The target was YtrA, an HTH-type transcriptional repressor from Thermotogota, modelled with this sequence: MWLDIDMRSPVPIYDQIKRGVREEIIKGKLKEGDTLPSIREMASQIRVNPNTVARAYRELEMEGTIMARQGLGYIVVSDGEKVRDSMFDTLSEELKEPILRLKKSGISLDKLLEVIENIWKYQS

The starting binder was a nanobody of 116 residues, numbered sequentially along the chain: QVQLQESGGGLVQAGGSLRLSCAASGNLSSLSVMGWYRQAPGKEREFVAGIKRSSTRYADSVKGRFTISRDNAKNTVYLQMNSLKPEDTAVYYCAALDYALGQLYWGQGTQVTVSS

Predicted complex (target, then binder):
């Protein structure tokens, strides 16, 4: 199987596909210029509706990760650094609200840093 | 919710120019990329151009002829289309990518017809 899809996850299938493609680029298993499986090939391999794959591919194309090339299918047009930078920008913005909620509840910065350190060091 | 409203389509002679506009409204806080797709009769919808902050991207078929730009004060994206060819004939759709929801929003489309 090209990607691991979890049908029980609260994360929608099309988003799992997007995340899987980005991870393969970050790991260097997909490089700029590489071709993704066709929508139908991907759908068959991971056993999901082709429309779900099509949605994921269009969203990856809109963000600049892949691009359709006539006669070639979808080609990677980003790299691990660009994907990682984009993820950091998005996720760091999403961190603001829960961090501010913890601050308002009275949790100290030291306590929060301890939680972050534990997650970073001991969970994968 | 995000609403996208296109304008500026029409009929034009080959070699001519058109400028498309797309006004965005609603909750825009999570939008990361705005851009344009097009769909010719009997073909799949295809990427044309996108803009993220000041960075722009173009499909190879339109590079050098089309220019995407954004007016942040008006939350409006423009597509300046120059040196139009009959193969540019399509319905042009505005699109916006919401990074928080991972969802594309679409406009209703505007027809561009380039006659030879």
């Amino acid at each position: 199987m090209w990607l691991d899809i979890d049908m029980r996850s609260p994360v929608p299938i099309y988003d799992q596909i997007k995340r899987g493609v980005r991870e393969e680029i970050i790991k260097g298993k997909l490089k700029e210029g590489d071709t993704l499986p066709s929508i139908r090939e991907m759908a068959s391999q991971i056993r999901v509706n082709p429309n779900t794959v099509a949605r994921a591919y269009r969203e990856l194309e809109m963000e600049g990760t892949i691009m359709a090339r006539q006669g070639l299918g979808y080609i990677v047009v980003s790299d691990g650094e660009k994907v990682r930078d984009s993820m950091f920008d998005t996720l760091s913005e999403e961190l603001k609200e829960p961090i501010l909620r913890l601050k308002k509840s009275g949790i100290s910065l030291d306590k929060l840093l301890e939680v972050i350190e534990n997650i970073w060091k001991y969970q994968s | 919710q995000v609403q996208l409203q296109e304008s500026g389509g029409g009929l034009v002679q080959a070699g001519g120019s058109l400028r498309l506009s797309c006004a965005a409204s609603g909750n825009l806080s999570s939008l990361s990329v705005m851009g344009w797709y097009r769909q010719a009769p009997g073909k799949e919808r295809e990427f044309v151009a996108g803009i993220k902050r000041s960075s722009t991207r173009y499909a190879d078929s339109v590079k050098g002829r089309f220019t995407i730009s954004r007016d942040n004060a008006k939350n409006t994206v423009y597509l300046q289309m120059n040196s139009l060819k009959p193969e540019d004939t399509a319905v042009y759709y505005c699109a916006a990518l919401d990074y928080a929801l991972g969802q594309l929003y679409w406009g209703q489309g505007t027809q561009v017809t380039v006659s030879s």

The site centered on a helical stretch of the target, R58 to E63, where M62 offered a hydrophobic side chain among charged neighbors. Binder V33, L97 and L104 lay against M62. From the nanobody framework, Y37 hydrogen-bonded to target R58 and E61, F47 rested on E61, and D60 formed a salt bridge with R69. All structures and binding changes described here came from prediction, not from laboratory measurement. Each candidate was compared with the reference, the best design up to that point.

The first candidate combined G to E at position 35, R to Y at 57, A to R at 95 and L to Y at 97. Binder G35 and A95 had grazed target M62, R57 had hydrogen-bonded to the backbone of E61 and M62, and L97 had contacted E59, M62 and E63. The set was computed to be unfavorable and was dropped. The model could not place this binder reliably, so crowding around M62 by larger side chains was only a possible explanation.

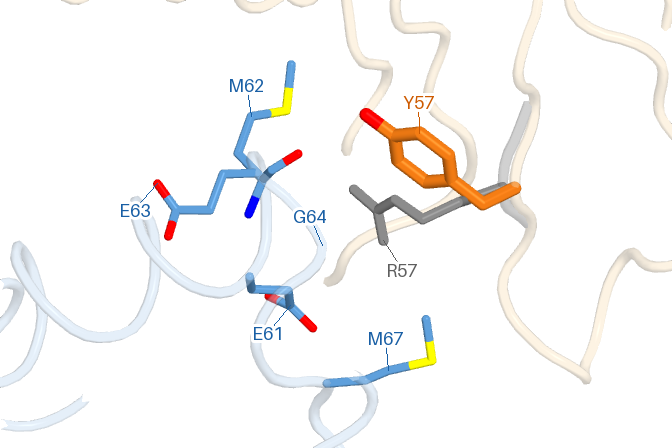
R to Y at position 57, laid onto the earlier pose near target E61 to G64 and M67, with the old side chain gray, the new one orange and target residues blue. Each close-up shows one of several predicted models, with close polar atoms joined by dashes; the text follows the consensus of the predictions, so the two can differ.

Next came V to T at position 33, S to R at 54, L to I at 97 and G to H at 102. Binder V33 and L97 had touched target M62, S54 had no steady partner, and G102 had skimmed Y14, K18, R55 and E59. This candidate was computed to be strongly favorable and became the reference. T33 and I97 kept their predecessors' contacts and R54 found none, but H102 lay against target P12 and Y14, hydrogen-bonded to Y14 and made a backbone hydrogen bond with R55. A polar ring replacing a residue with no side chain plausibly added an anchor, although its contribution was not isolated.

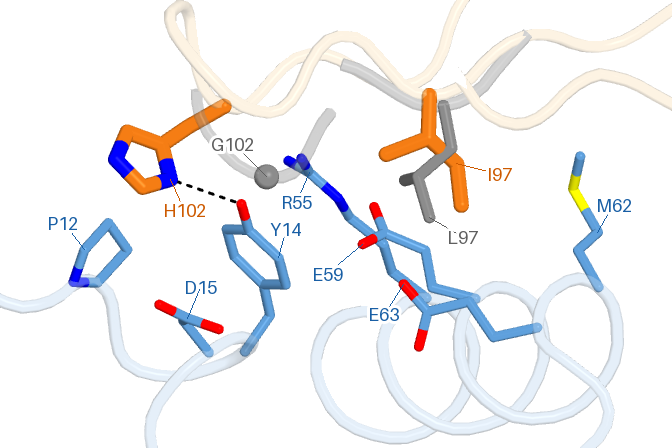
G to H at position 102 and L to I at 97, with the old binder laid onto the new pose, near target P12, Y14, R55, E59, M62 and E63.

In that reference, binder R57 hydrogen-bonded to the backbone of target M62 and E63 and touched G64. A lone substitution, R to N at position 57, was computed to be favorable and was kept. N57 bonded to the backbone of target E61 and still touched G64, while binder K52 gained bonds to the E63 backbone and S86 and lost one to T90. A short amide may have met the exposed backbone at the helix end with less loss of freedom than a long arginine.

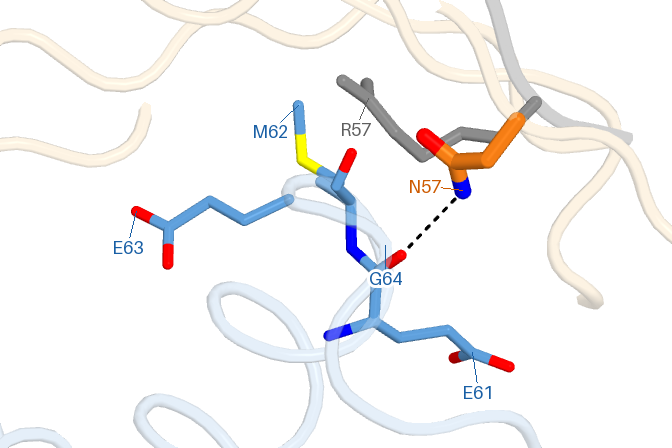
R to N at position 57, beside target E61, M62, E63 and G64.

K to Q at position 52 was then paired with Y to S at 99. Both old residues had touched and hydrogen-bonded to target E63, and binder K52 had also bonded to S86. The pair, computed to be favorable, was carried forward. Q52 bonded to the target M62 backbone while staying against E63, and S99 only brushed T90 and E94. Binder S32, R53 and R54 gained contact with target T90, D89 and D85, respectively, suggesting that the smaller residues let the loops settle against this second helical patch.

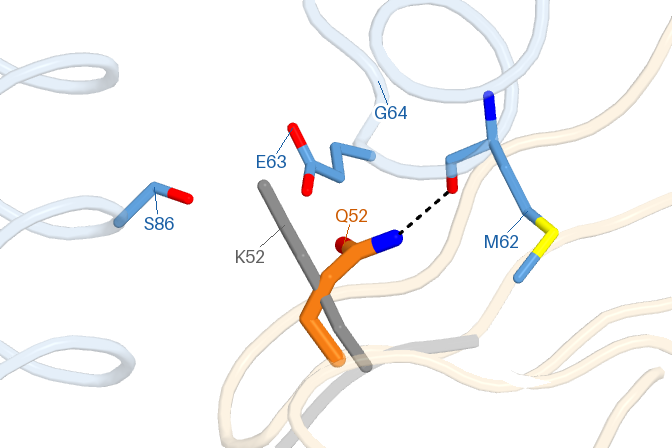
K to Q at position 52, near target M62, E63, G64 and S86.

The same sites changed again, with Q to R at position 52 and S to K at 99, replacing the glutamine bonded to target M62 and the lightly engaged serine. The result was computed to be unfavorable, and the reference stood. R52 bonded to the target E63 backbone instead, and K99 touched T90 but came close to K18 and R22. Repulsion from those basic target residues may have contributed.

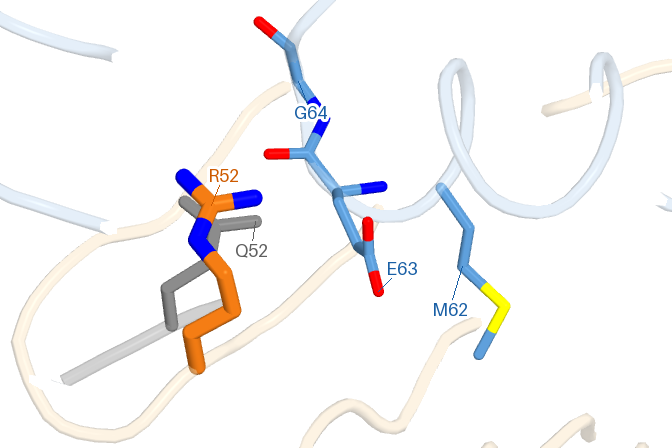
Q to R at position 52, near target M62, E63 and G64.

L to I at position 28 altered a CDR1 residue with no steady target contact. It was computed to be essentially neutral and was not adopted. I28 likewise found no partner, as might be expected of an exchange between isomers outside the interface. Binder S32 lost its contact with target T90 at no evident cost.

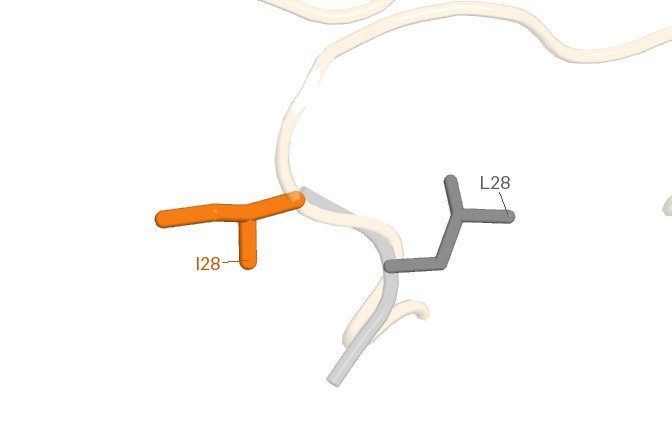
L to I at position 28, with no target residue near enough to be drawn.

Another candidate carried S to T at position 32, T to V at 33, R to G at 53 and A to R at 100. Binder S32 had touched target T90, T33 had met M62 and E63, R53 had touched D89 and formed a salt bridge with E93, and A100 had made a backbone hydrogen bond with E94. Together the substitutions were computed to be unfavorable and were discarded. T32 added contact with target E93 and V33 kept the threonine's partners, but G53 made no steady contact and R100 lacked the backbone bond. Weakened polar links to the acidic patch offered a likely reason.

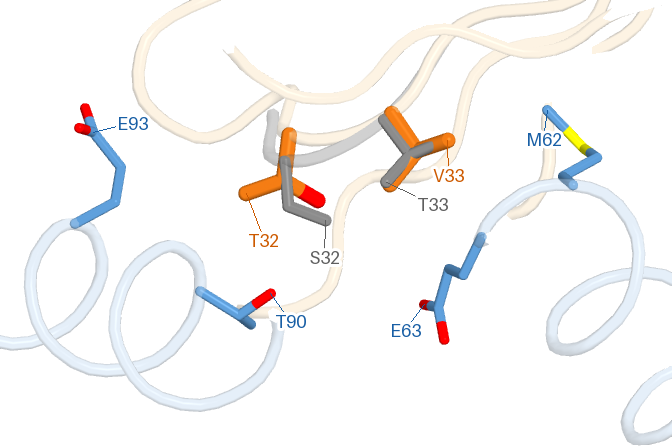
T to V at position 33 and S to T at 32, near target M62, E63, T90 and E93.

S to A at position 29 accompanied I to V at 97. Binder S29 had been at the fringe of target E93, whereas I97 spanned E59, M62 and E63. This pair was computed to be unfavorable and was set aside. A29 had no steady contact, and V97, shorter by one carbon, no longer reached target E63. Poorer filling of the space beside the helix was the more evident of the two possible causes.

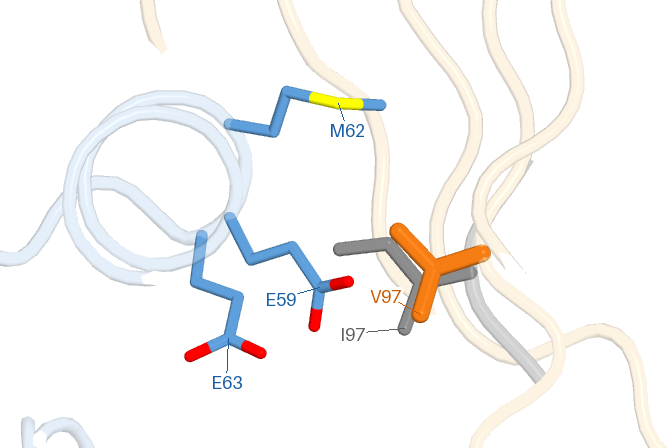
I to V at position 97, against target E59, M62 and E63.

N to L at position 57 replaced the asparagine bonded to the target E61 backbone with a nonpolar residue of similar size. The substitution was computed to be unfavorable, so N57 stayed. L57 touched target G64, M67 and V77, but its side chain could not hydrogen-bond, and binder Q52 also lost its bond to M62. The added hydrophobic contact apparently did not repay the loss of backbone recognition.

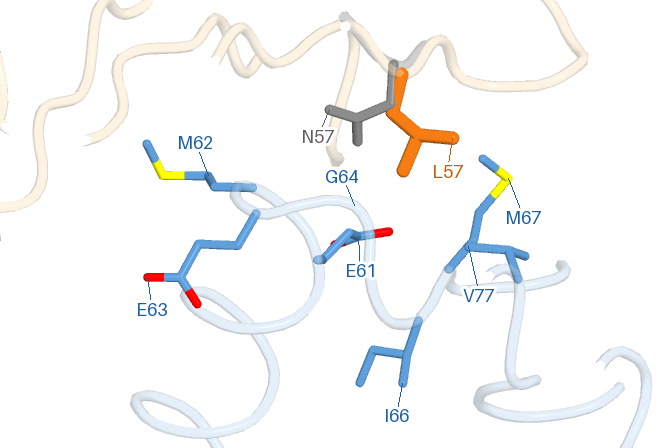
N to L at position 57, near target E61, G64, M67 and V77.

The following candidate joined L to V at position 31, G to V at 35, R to L at 53 and I to K at 97. Binder L31 and G35 had lightly touched target E93 and M62, respectively, R53 had paired with E93, and I97 had covered E59, M62 and E63. The combination was computed to be strongly unfavorable and was rejected. V31 changed little, V35 met target M62, and L53 touched D89 with no salt bridge. K97 paired with target E59 but approached K18 and left M62 and E63, as did binder T33. One reading was that a new ion pair could not offset disrupted packing at the center.

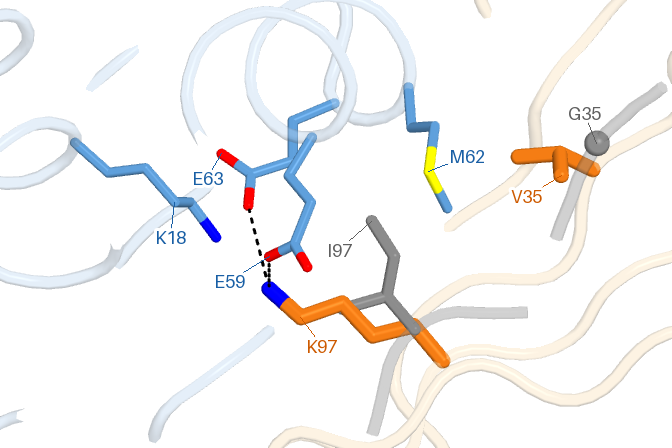
I to K at position 97 and G to V at 35, near target K18, E59, M62 and E63.

T to I at position 33 was tested with R to K at 53, R to M at 54 and S to W at 99. Binder T33 had contacted target M62 and E63, R53 and R54 had formed salt bridges with E93 and D89, and S99 had lain near T90 and E94. The effect was computed to be unfavorable by a large margin, leaving the reference unchanged. I33 kept the same partners and W99 rested on target E94, but K53 and M54 made only glancing contacts. The lost salt bridges probably mattered, though the added bulk could also have contributed.

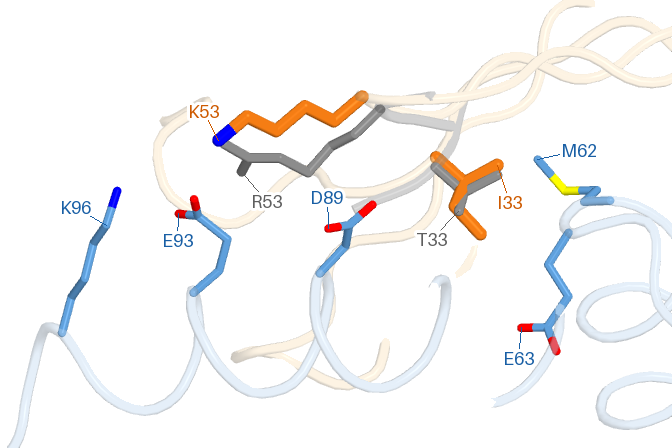
T to I at position 33 and R to K at 53, near target M62, E63, D89, E93 and K96.

A further set comprised T to H at position 33, S to K at 99, H to N at 102 and L to I at 104. Binder T33 had lain on target M62 and E63, and H102 had engaged P12, Y14 and R55, while S99 and L104 made only marginal contacts. Computed to be strongly unfavorable, the set went no further. No dependable arrangement of the complex emerged, so there were no contacts to explain the result.

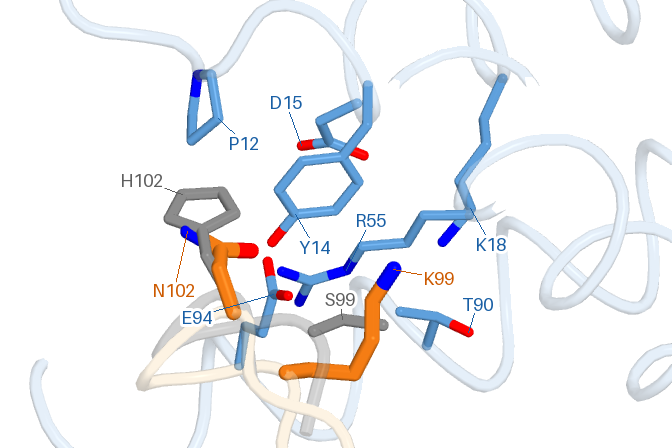
H to N at position 102 and S to K at 99, shown with target P12, Y14, K18, R55, T90 and E94.

Q to P at position 52 changed only the residue that bonded to the target M62 backbone and touched E63. It was computed to be unfavorable, and Q52 was retained. P52 still touched target E63 but made no hydrogen bond, and neighboring binder R53 lost its salt bridge with E93. Proline lacks a hydrogen-bond donor and restricts the backbone, and either property could have unsettled CDR2.

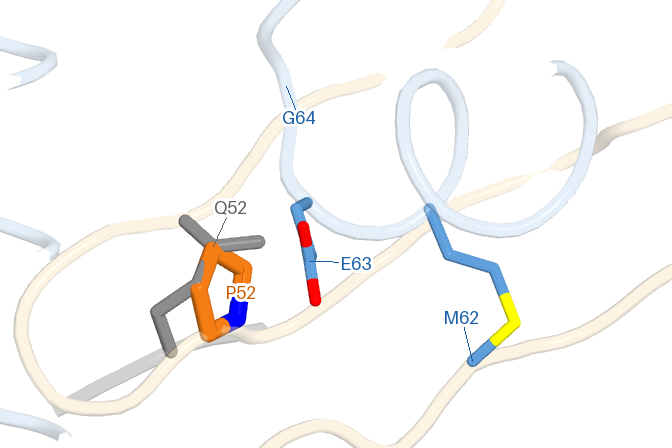
Q to P at position 52, beside target M62, E63 and G64.

H to N at position 102 returned, now with L to D at 104. Binder H102 had contacted target P12, Y14 and R55, and L104 had skirted R55, R58 and E59. This candidate was computed to be strongly unfavorable and was not kept. N102 still bonded to target Y14 but lost P12 and R55, while D104 put a negative charge near E59. Both a diminished anchor and repulsion were plausible causes.

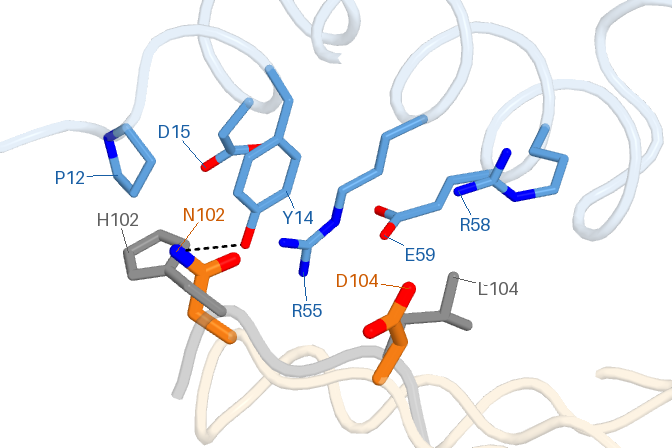
H to N at position 102 and L to D at 104, near target P12, Y14, R55, R58 and E59.

T to N at position 33 and N to W at 57 replaced the residues touching target M62 and E63 and bonding to the E61 backbone, respectively. The reference remained, since the pair was computed to be unfavorable. W57 bonded to the backbone of target E61 and M62 and spread over M62 to G64, but N33 lost M62, and binder Q52 turned toward S86 and T90. The large ring may have won its contacts at its neighbors' expense.

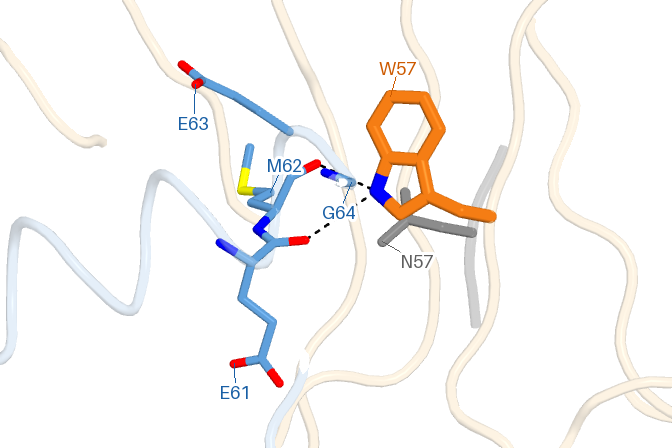
N to W at position 57, near target E61, M62, E63 and G64.

In CDR3, A to P at position 96 was combined with L to W at 104. Binder A96 had been in slight contact with target M62, and L104 with R55, R58 and E59. The outcome was computed to be strongly unfavorable, and neither was adopted. W104 lay against target R55 and R58, P96 had no steady contact, and binder Q52 and N57 changed their hydrogen-bond partners. Proline may have distorted the base of the loop, or tryptophan may have been too large.

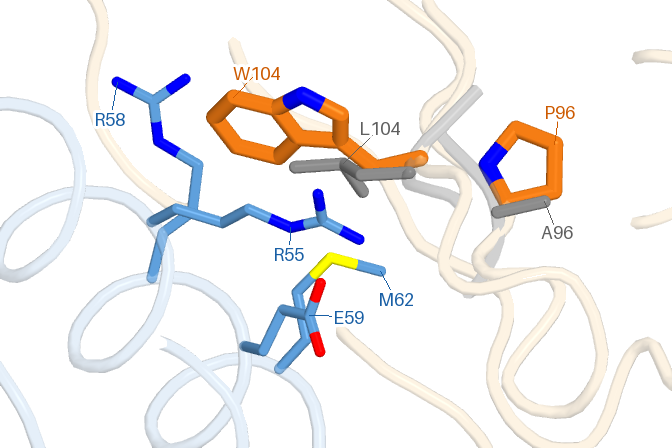
L to W at position 104 and A to P at 96, near target R55, R58, E59 and M62.

R to N at position 53 came with S to D at 99. Binder R53 had engaged target D89 and E93, and S99 had sat loosely by T90 and E94. These substitutions were computed to be unfavorable and were dropped. N53 lost the salt bridge, and D99 gained one with target K18 but also approached E59 and E63. With lysine having met basic neighbors at this position earlier, the surroundings seemed too mixed to suit either charge.

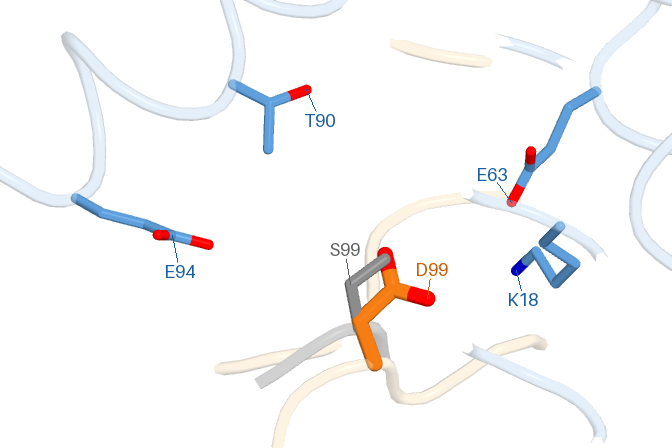
S to D at position 99, near target K18, E63, T90 and E94.

L to A at position 101 was paired with L to F at 104. Binder L101 had no steady partner, and L104 only grazed target R55, R58 and E59. The pair was computed to be favorable and became the reference. A101 remained out of contact, whereas F104 lay against target R58, E59 and M62. A flat, nonpolar ring could cover both the methionine and the aliphatic stems of its charged neighbors, making F104 the likelier contributor, though it was not tested alone.

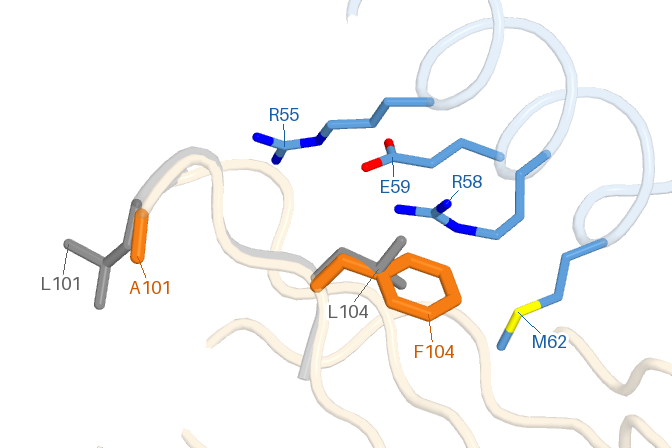
L to F at position 104 and L to A at 101, near target R55, R58, E59 and M62.

That candidate was the best overall, with a confidently modelled interface and predicted binding far more favorable than at the start. Its sequence was: QVQLQESGGGLVQAGGSLRLSCAASGNLSSLSTMGWYRQAPGKEREFVAGIQRRSTNYADSVKGRFTISRDNAKNTVYLQMNSLKPEDTAVYYCAAIDSAAHQFYWGQGTQVTVSS

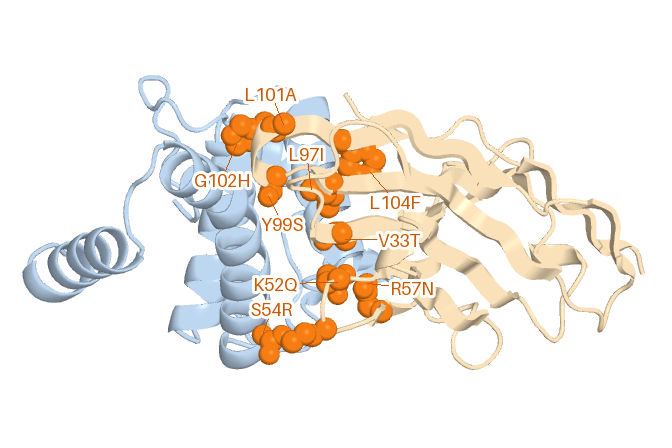
The whole final complex, with the target pale blue, the binder pale orange and side chains that differ from the start as orange spheres.

For this target, the predictions favored a close, largely nonpolar enclosure of M62 and its helix, supplied by binder T33, A95, I97 and F104 with framework Y37 and F47. They favored neutral amides, binder Q52 and N57, to hydrogen-bond to the target backbone at M62 and E61, the two positions where single substitutions most clearly supported a preference. Around this center, the preferred designs had histidine at 102 against target P12, Y14 and R55, arginines at 53 and 54 facing the acidic helix bearing D85, D89 and E93, and binder D60 paired with target R69. Small, uncharged residues at 99 and 100 lay by target E94.

The predictions argued against proline at 52 and leucine at 57. With less certainty, because the substitutions came in groups, they also disfavored shortening or charging position 97, placing charge at 99 or an acid at 104, removing the CDR2 arginines or H102, and introducing tryptophan at 57, 99 or 104. Added contacts tended to disappoint when they came at the cost of existing backbone hydrogen bonds or the fit around target M62.